The target is a Holliday junction resolvase: MNSNNKGKNGERELATILREYGYDSRRGQQYCGSNGDADVVGIPGVHIECKRVERLNIYDAIEQSKNDARDGENPVVMHRRNRKEWLVTMPLDDWMKMYGKALHDN

The starting design is a 74-residue minibinder: VTRATLVIPDDRTVRAGRFPIRADGKEFELIAITDPDEPDLFFILDSPDDDDDNYRITAERDGDVVHVTLTPLD

Co-folded model of the target and the binder:
């Protein structure tokens, strides 16, 4: 019943929140190879890198997400500092495509 | 060393519990988390400062009661 790994526990925290939104989210599995699972899985259409840290190089995190995303997945970083809300960051072009699709499909 | 006693039912229904805990003159928030793939509880110490890494969190379950210890690290 012991754990101090803030990175892994941050992934568990995020997965728990995403389950509250109705998704079957959990921590990703680690695979050998060039593309492993995202840090948190269960959200269709995105590759999630999860960063539960006080200092974040957002551009490095986005590159990690881009490099590991599968074809057709939007690379995103979901991140939080102590005492702050969870944020999602993604490349502007990807966000605009998603936003445009949401407007046309509704 | 700071100790807290939490009530967390042992039925995997706690998705994320938040518990105030005071240590070293500060109010922390202890976030208790379940994982569908593992039987254990997991914790984040949500500090008002950038010092949560200065503590070790350990826990022992006794039925629906969880005894948590915050131990300062050197």

The site runs along the target helix bearing K6, N9, R12, E13, T16, I17, R19 and E20. It also takes in the target's N-terminal tail, R26, and a basic patch around R52, R80 and R83. The binder meets it with β-strands and acidic loops. Every structure and outcome here is computed, so the verdicts reflect predictions, not measured affinities. Swaps always name binder residues, and the starting design is the first current lead.

## Trial 1: positions 57 and 61

I57->V/R61->K alters strand 5, where I57 makes a backbone hydrogen bond to target N4 and R61 rests against target M1. The pair is predicted to be tolerated, without gain, and is not kept. V57 only grazes the tail, and binder positions 41, 59 and 61 lose target M1, suggesting that these contacts contribute little.

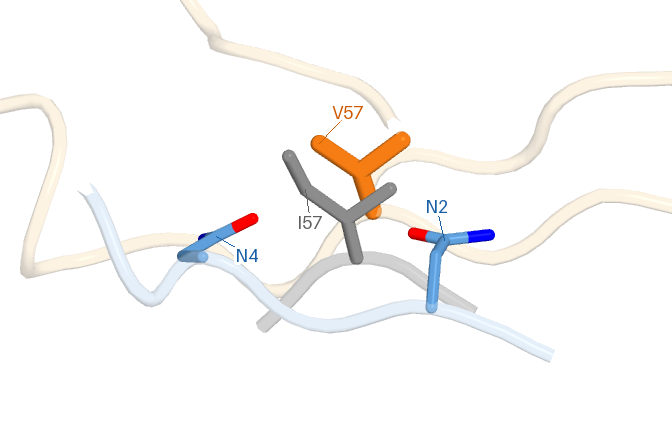
I57->V near target N2 and N4, with the old side chain gray, the new one orange and target residues blue. In every panel, a dashed line is a polar contact in that particular model; the text goes by what most predictions agree on, which may be fewer bonds.

## Trial 2: positions 56 and 61

R56->L/R61->E replaces arginines lying against target N4 and M1. Predicted binding is essentially unchanged, and the current lead stays. Neither new residue holds a contact and neighbouring tail contacts lapse, so both arginines appear dispensable.

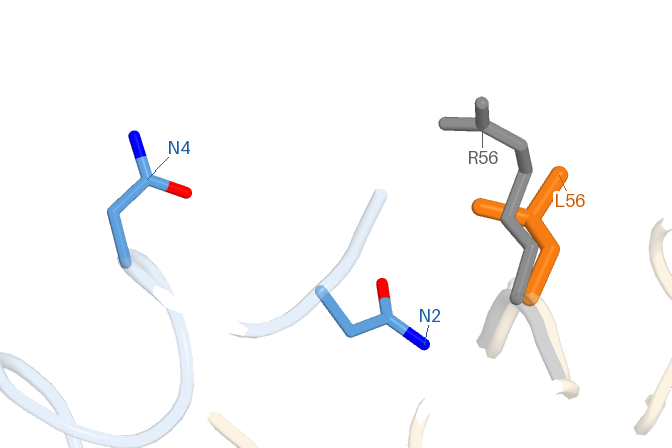
R56->L near target N2 and N4.

## Trial 3: positions 16, 42 and 48

In A16->P/F42->D/P48->D, F42 starts out packed against target N9 and R12, while A16 and P48 skim target T16 and R83. The set is predicted to impair binding severely and is dropped. No reliable pose emerges. Lost aromatic packing and a proline in strand 2 are both plausible causes.

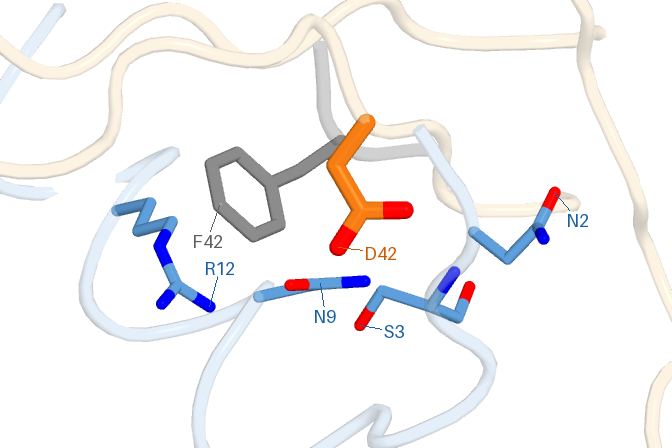
F42->D laid onto the earlier design's pose, near target N9 and R12.

## Trial 4: positions 44, 49 and 61

I44->F/D49->N/R61->M changes an isoleucine seated on target N9 and E13, an aspartate grazing target N82, and the arginine on target M1. The prediction is strongly damaging, and the current lead stands. The complex cannot be placed with confidence. Since position 61 accepts other swaps, a rigid ring crowding position 44 is the likeliest cause, though it is not isolated.

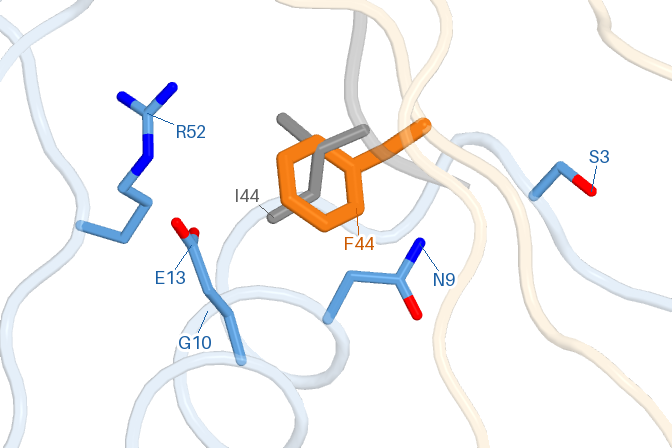
I44->F among target N9, G10, E13 and R52.

## Trial 5: positions 16 and 59

A16->H/A59->S replaces alanines that brush target T16 and lie on target M1, respectively. Binding is predicted to stay level, so neither is kept. H16 reaches target T16 and I17 while tail contacts fall away. The changes may offset each other, or both may matter little.

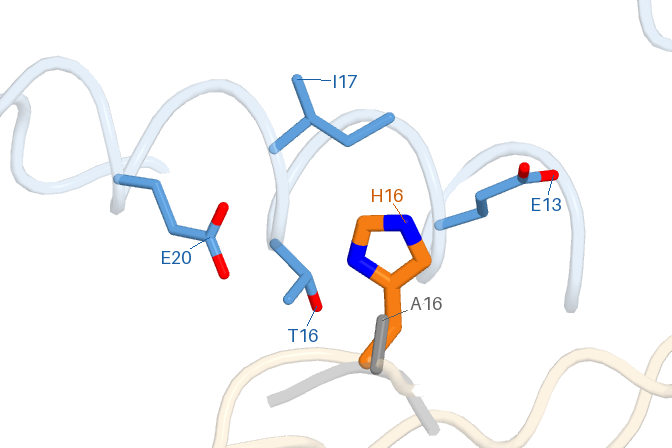
A16->H beside target E13, T16, I17 and E20.

## Trial 6: positions 37, 47 and 53

D37->N/S47->V/D53->E edits the loops. D37 forms a salt bridge with target R26, S47 lightly meets target N82 and R83, and D53 skims target K6. The swaps are predicted to impair binding and are discarded. Without a dependable pose, neutralizing D37 and putting a nonpolar side chain by a polar loop remain only candidate explanations.

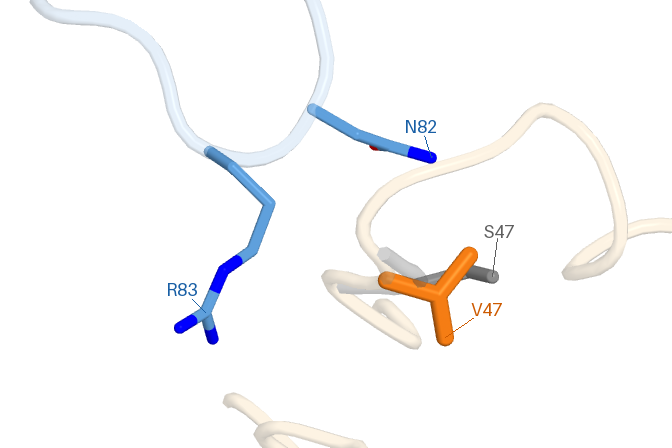
S47->V near target N82 and R83.

## Trial 7: positions 33, 35 and 41

Before I33->M/D35->I/L41->F, I33 lies on target R12 and E13, D35 pairs with target R12, and L41 touches target M1. This combination is predicted to be damaging and is left behind. Its placement is uncertain. Removing an acid beside an arginine, or reshaping the packing at 33, could be responsible.

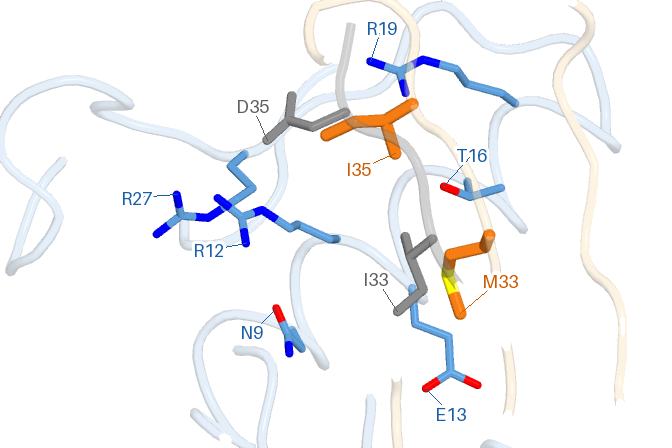
I33->M/D35->I near target R12, E13, T16 and R19.

## Trial 8: positions 43, 56 and 58

F43->G/R56->Y/T58->V affects a backbone hydrogen bond to target N9, packing against target N4 and a glancing contact with target N2, respectively. It is predicted to impair binding, leaving the current lead in place. No trustworthy pose results. Glycine favors β-structure poorly and may loosen strand 4, which carries binder F42 and I44.

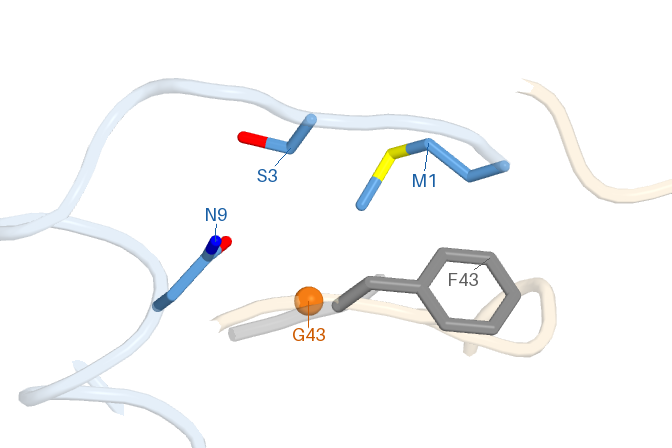
F43->G near target M1, S3 and N9.

## Trial 9: positions 15 and 61

R15->Y/R61->S replaces the salt-bridge partner of target E20 and the arginine on target M1. The swaps are predicted to be tolerated but do not displace the current lead. Y15 settles against target T16 and S61 makes no lasting contact. The bridge seems optional, or the ring compensates for it.

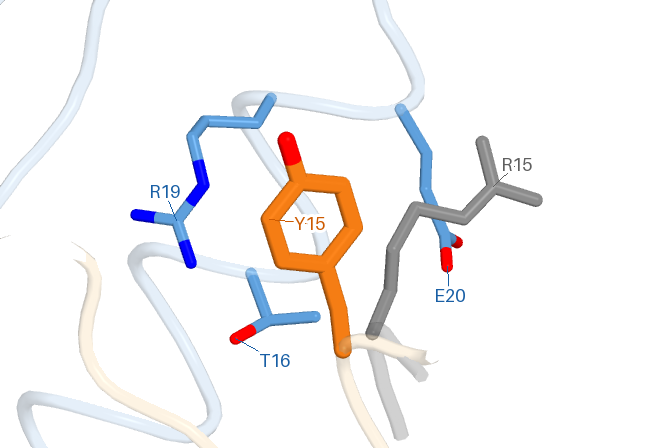
R15->Y near target T16, R19 and E20.

## Trial 10: positions 15 and 52

R15->K/D52->S again changes the partner of target E20, along with an aspartate that pairs with target K6 and hydrogen-bonds to target N82. Predicted binding hardly moves, and nothing is carried forward. Both new residues merely brush those partners, so this design apparently depends on neither salt bridge.

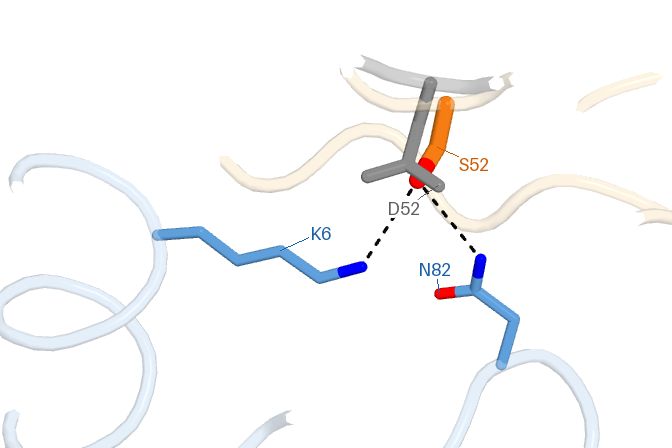
D52->S near target K6 and N82.

## Trial 11: positions 28, 50 and 54

In F28->Y/D50->G/N54->R, only D50 has a steady contact beforehand, against the like-charged target E54. The set is predicted to improve binding and becomes the current lead. G50 scarcely meets target E54, Y28 grazes target R83, and R54 stays clear. Binder I44 and D46 gain target K6 as some tail contacts go. Relief of charge repulsion is a reasonable explanation, but no swap is tested alone.

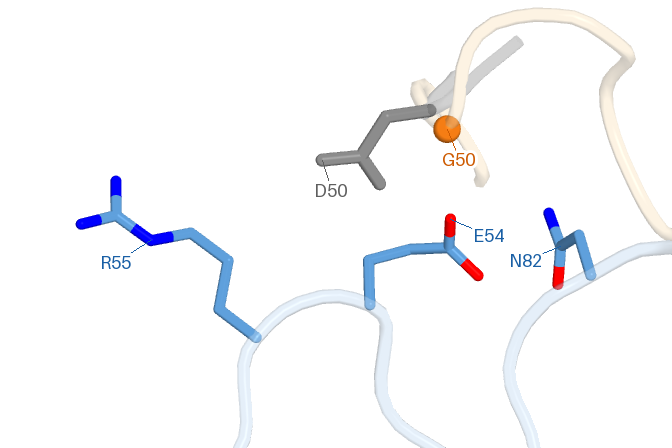
D50->G near target E54, R55 and N82.

## Trial 12: positions 27, 38 and 52

E27->L/E38->K/D52->S removes three acids. E27 has a backbone hydrogen bond to target R83, E38 pairs with target R12, and D52 now engages target N4, K6 and N82. The result is predicted to be damaging and is not kept. L27 retains the backbone bond, but K38 puts positive charge beside target R12, S52 disengages, and binder I44 and D46 lose target K6. Repulsion may contribute, and D52 may matter more here than in trial 10.

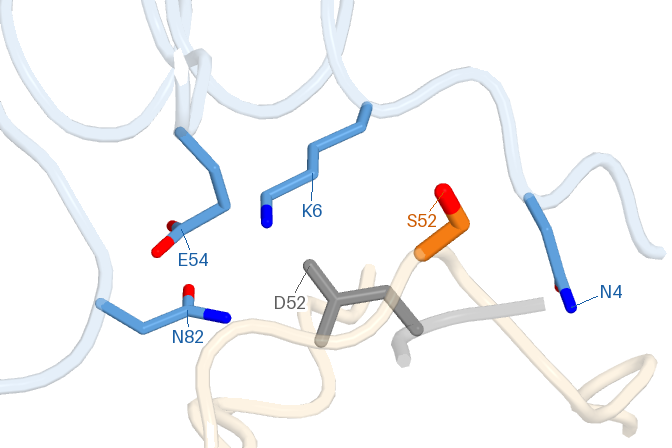
D52->S near target N4, K6, E54 and N82.

## Trial 13: positions 12, 14 and 16

R12->G/V14->P/A16->V changes two binder loop residues without steady contacts and the alanine skimming target T16. Predicted to be advantageous, the trio joins the current lead. P14 rests on target R19, V16 covers target E13, T16 and I17, and G12 remains free. Compact nonpolar packing on the helix probably helps. Shape may count too, since histidine at 16 reaches this surface without a net gain in trial 5.

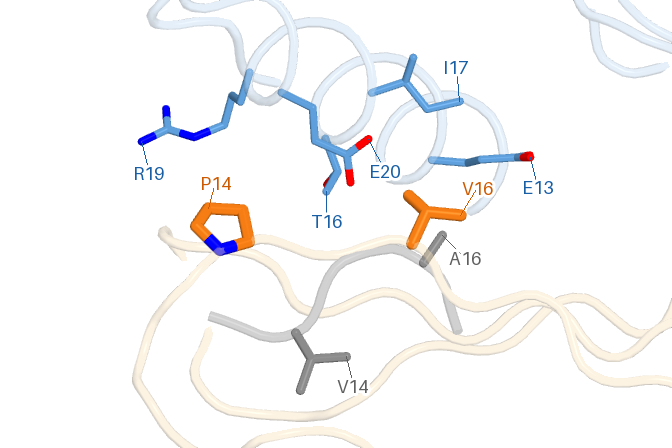
A16->V/V14->P beside target E13, T16, I17 and R19.

## Trial 14: positions 14, 33 and 48

P14->V/I33->W/P48->A replaces the proline on target R19, the isoleucine on target N9, R12 and E13, and a proline grazing target R83. It is predicted to impair binding greatly and is rejected. No convincing pose is found. Earlier leads accommodate valine at 14, which points toward tryptophan being too bulky at 33.

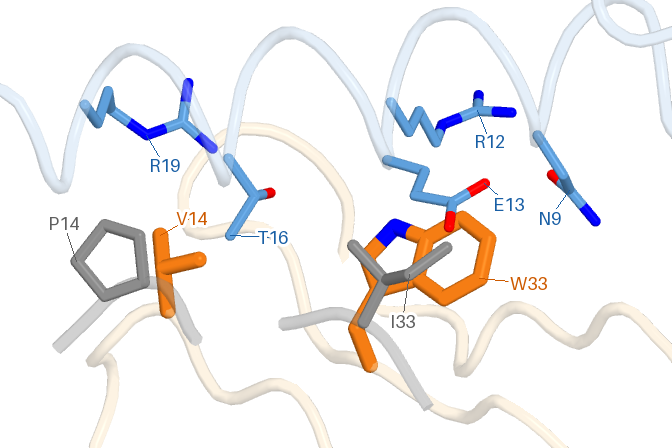
I33->W/P14->V near target N9, R12, E13 and R19.

## Trial 15: positions 16 and 57

V16->A/I57->V trims the valine on target E13, T16 and I17 and the isoleucine now on target S3. The pair is predicted to be damaging, so the current lead stays. A16 keeps only target T16, and V57 skims the tail. Because I57->V is tolerated in trial 1, lost helix packing at 16 is the likelier cause.

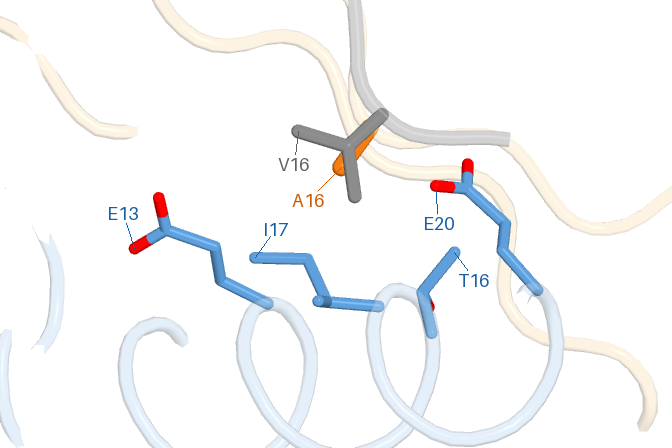
V16->A beside target E13, T16 and I17.

## Trial 16: positions 1 and 34

V1->M/T34->Q changes the binder's first residue, which has no steady contact, and a threonine brushing target T16. The swaps are predicted to improve binding, and both enter the current lead. Neither adds a contact itself. Elsewhere, binder I33, D35 and D46 gain contacts with target T16, R19 and R83, respectively, while binder E38 loses target R12 and F43 loses the tail. Direct contacts do not explain the gain, though a shift in seating might.

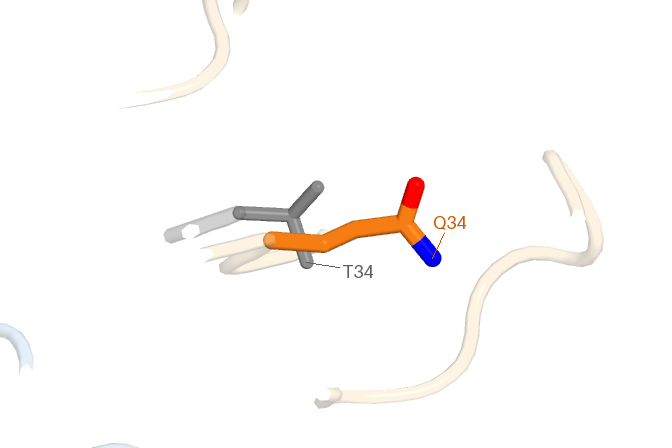
T34->Q, with no target residue close enough to be drawn.

## Trial 17: positions 14, 27 and 45

P14->N/E27->W/L45->T replaces the proline on target R19 and residues with backbone hydrogen bonds to target R83 and N4. This set is predicted to be severely damaging and is dropped. The binder has no well-defined placement. Lost proline packing or disturbance of strands 3 and 4 could each contribute.

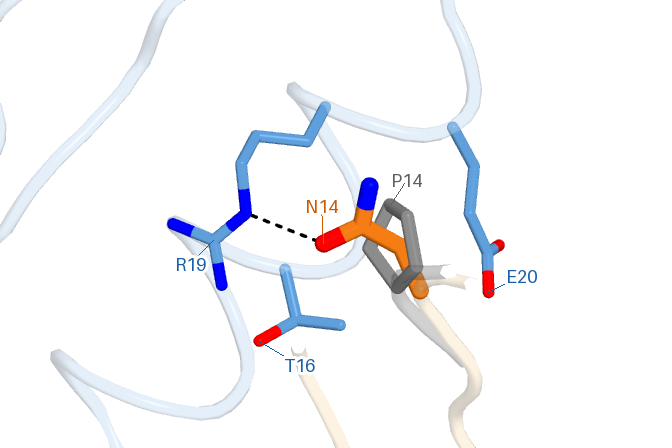
P14->N near target T16, R19 and E20.

## Trial 18: positions 31, 43 and 44

Before I31->V/F43->L/I44->M, I31 touches target E13, F43 has its backbone bond to target N9, and I44 lies among target K6, N9, E13 and R52. The swaps are predicted to be tolerated, with the current lead unchanged. V31 and M44 keep most of the packing, while L43 only grazes the target. Binder D46 trades target R83 for K6. Conserved hydrophobic character probably cushions the changes.

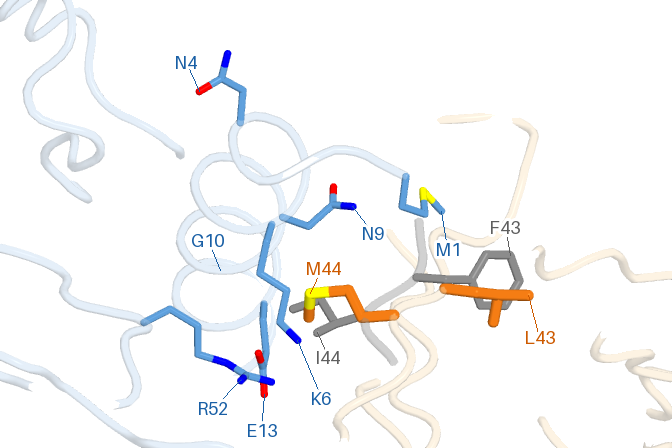
I44->M/F43->L near target K6, N9, E13 and R52.

## Trial 19: positions 31, 37 and 42

I31->Q/D37->Y/F42->Y alters packing on target E13, salt bridges to target R19 and R26, and packing on target N2 and R12, respectively. It is predicted to impair binding and is not kept. Y37 hydrogen-bonds to target D24 and lies against target R26, and Y42 still meets target R12. However, Q31 hardly engages, and binder V16 and I33 lose helix contacts. New bridges from binder D35 and E38 to target R12 apparently cannot offset the lost charge and packing.

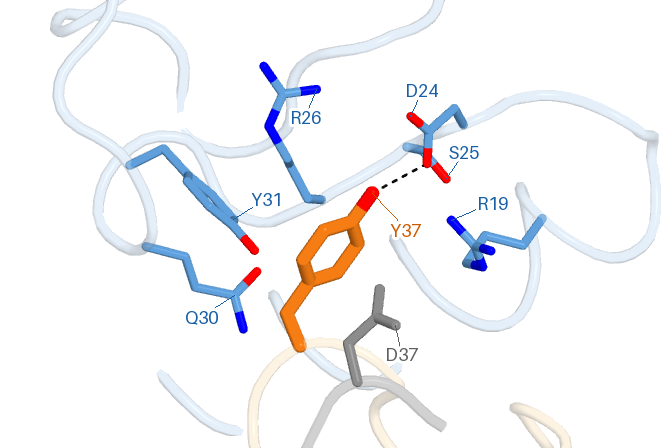
D37->Y near target R19, D24 and R26.

## The best design and what the target wants

The best design comes from trial 16 and carries V1->M/R12->G/V14->P/A16->V/F28->Y/T34->Q/D50->G/N54->R. It is predicted to bind far better than the start, with a confidently modelled interface.

Its sequence is: MTRATLVIPDDGTPRVGRFPIRADGKEYELIAIQDPDEPDLFFILDSPDGDDDRYRITAERDGDVVHVTLTPLD

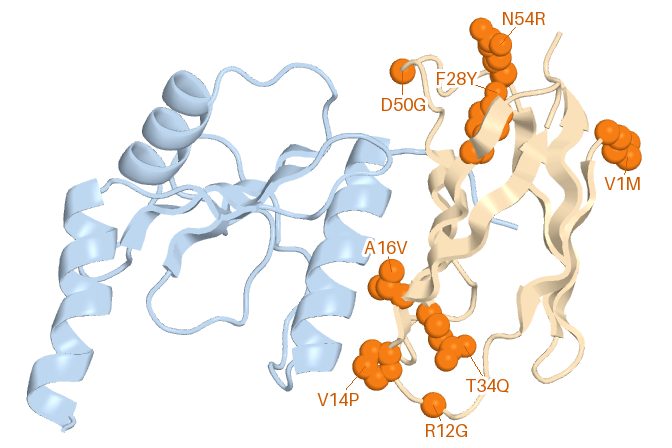
The final complex, with the target pale blue, the binder pale orange and side chains that differ from the start as orange spheres.

The predictions favor a nonpolar face against the target helix: binder P14 and V16 near target T16, I17 and R19, aliphatic residues at 31, 33 and 44, and an aromatic at 42. Valine at 16 has support from swaps in both directions. Valine at 31 and flexible methionine at 44 appear acceptable, whereas sets with large rings at 33 or 44, or proline or glycine within the contacting strands, fare poorly.

Around that face, the predictions favor acids opposite basic residues. Binder D35 and D37 meet target R19, D37 also reaches target R26, E29 and D46 face the target's basic patch, and D52 meets target K6. E29 and D46 are never swapped, so their case rests on modelled contacts alone. An acid beside target E54 or a base at 38 beside target R12 seems best avoided, and strand 5 contacts with the target's tail appear to offer little. Every trial combines swaps, so these single-position preferences remain inferences.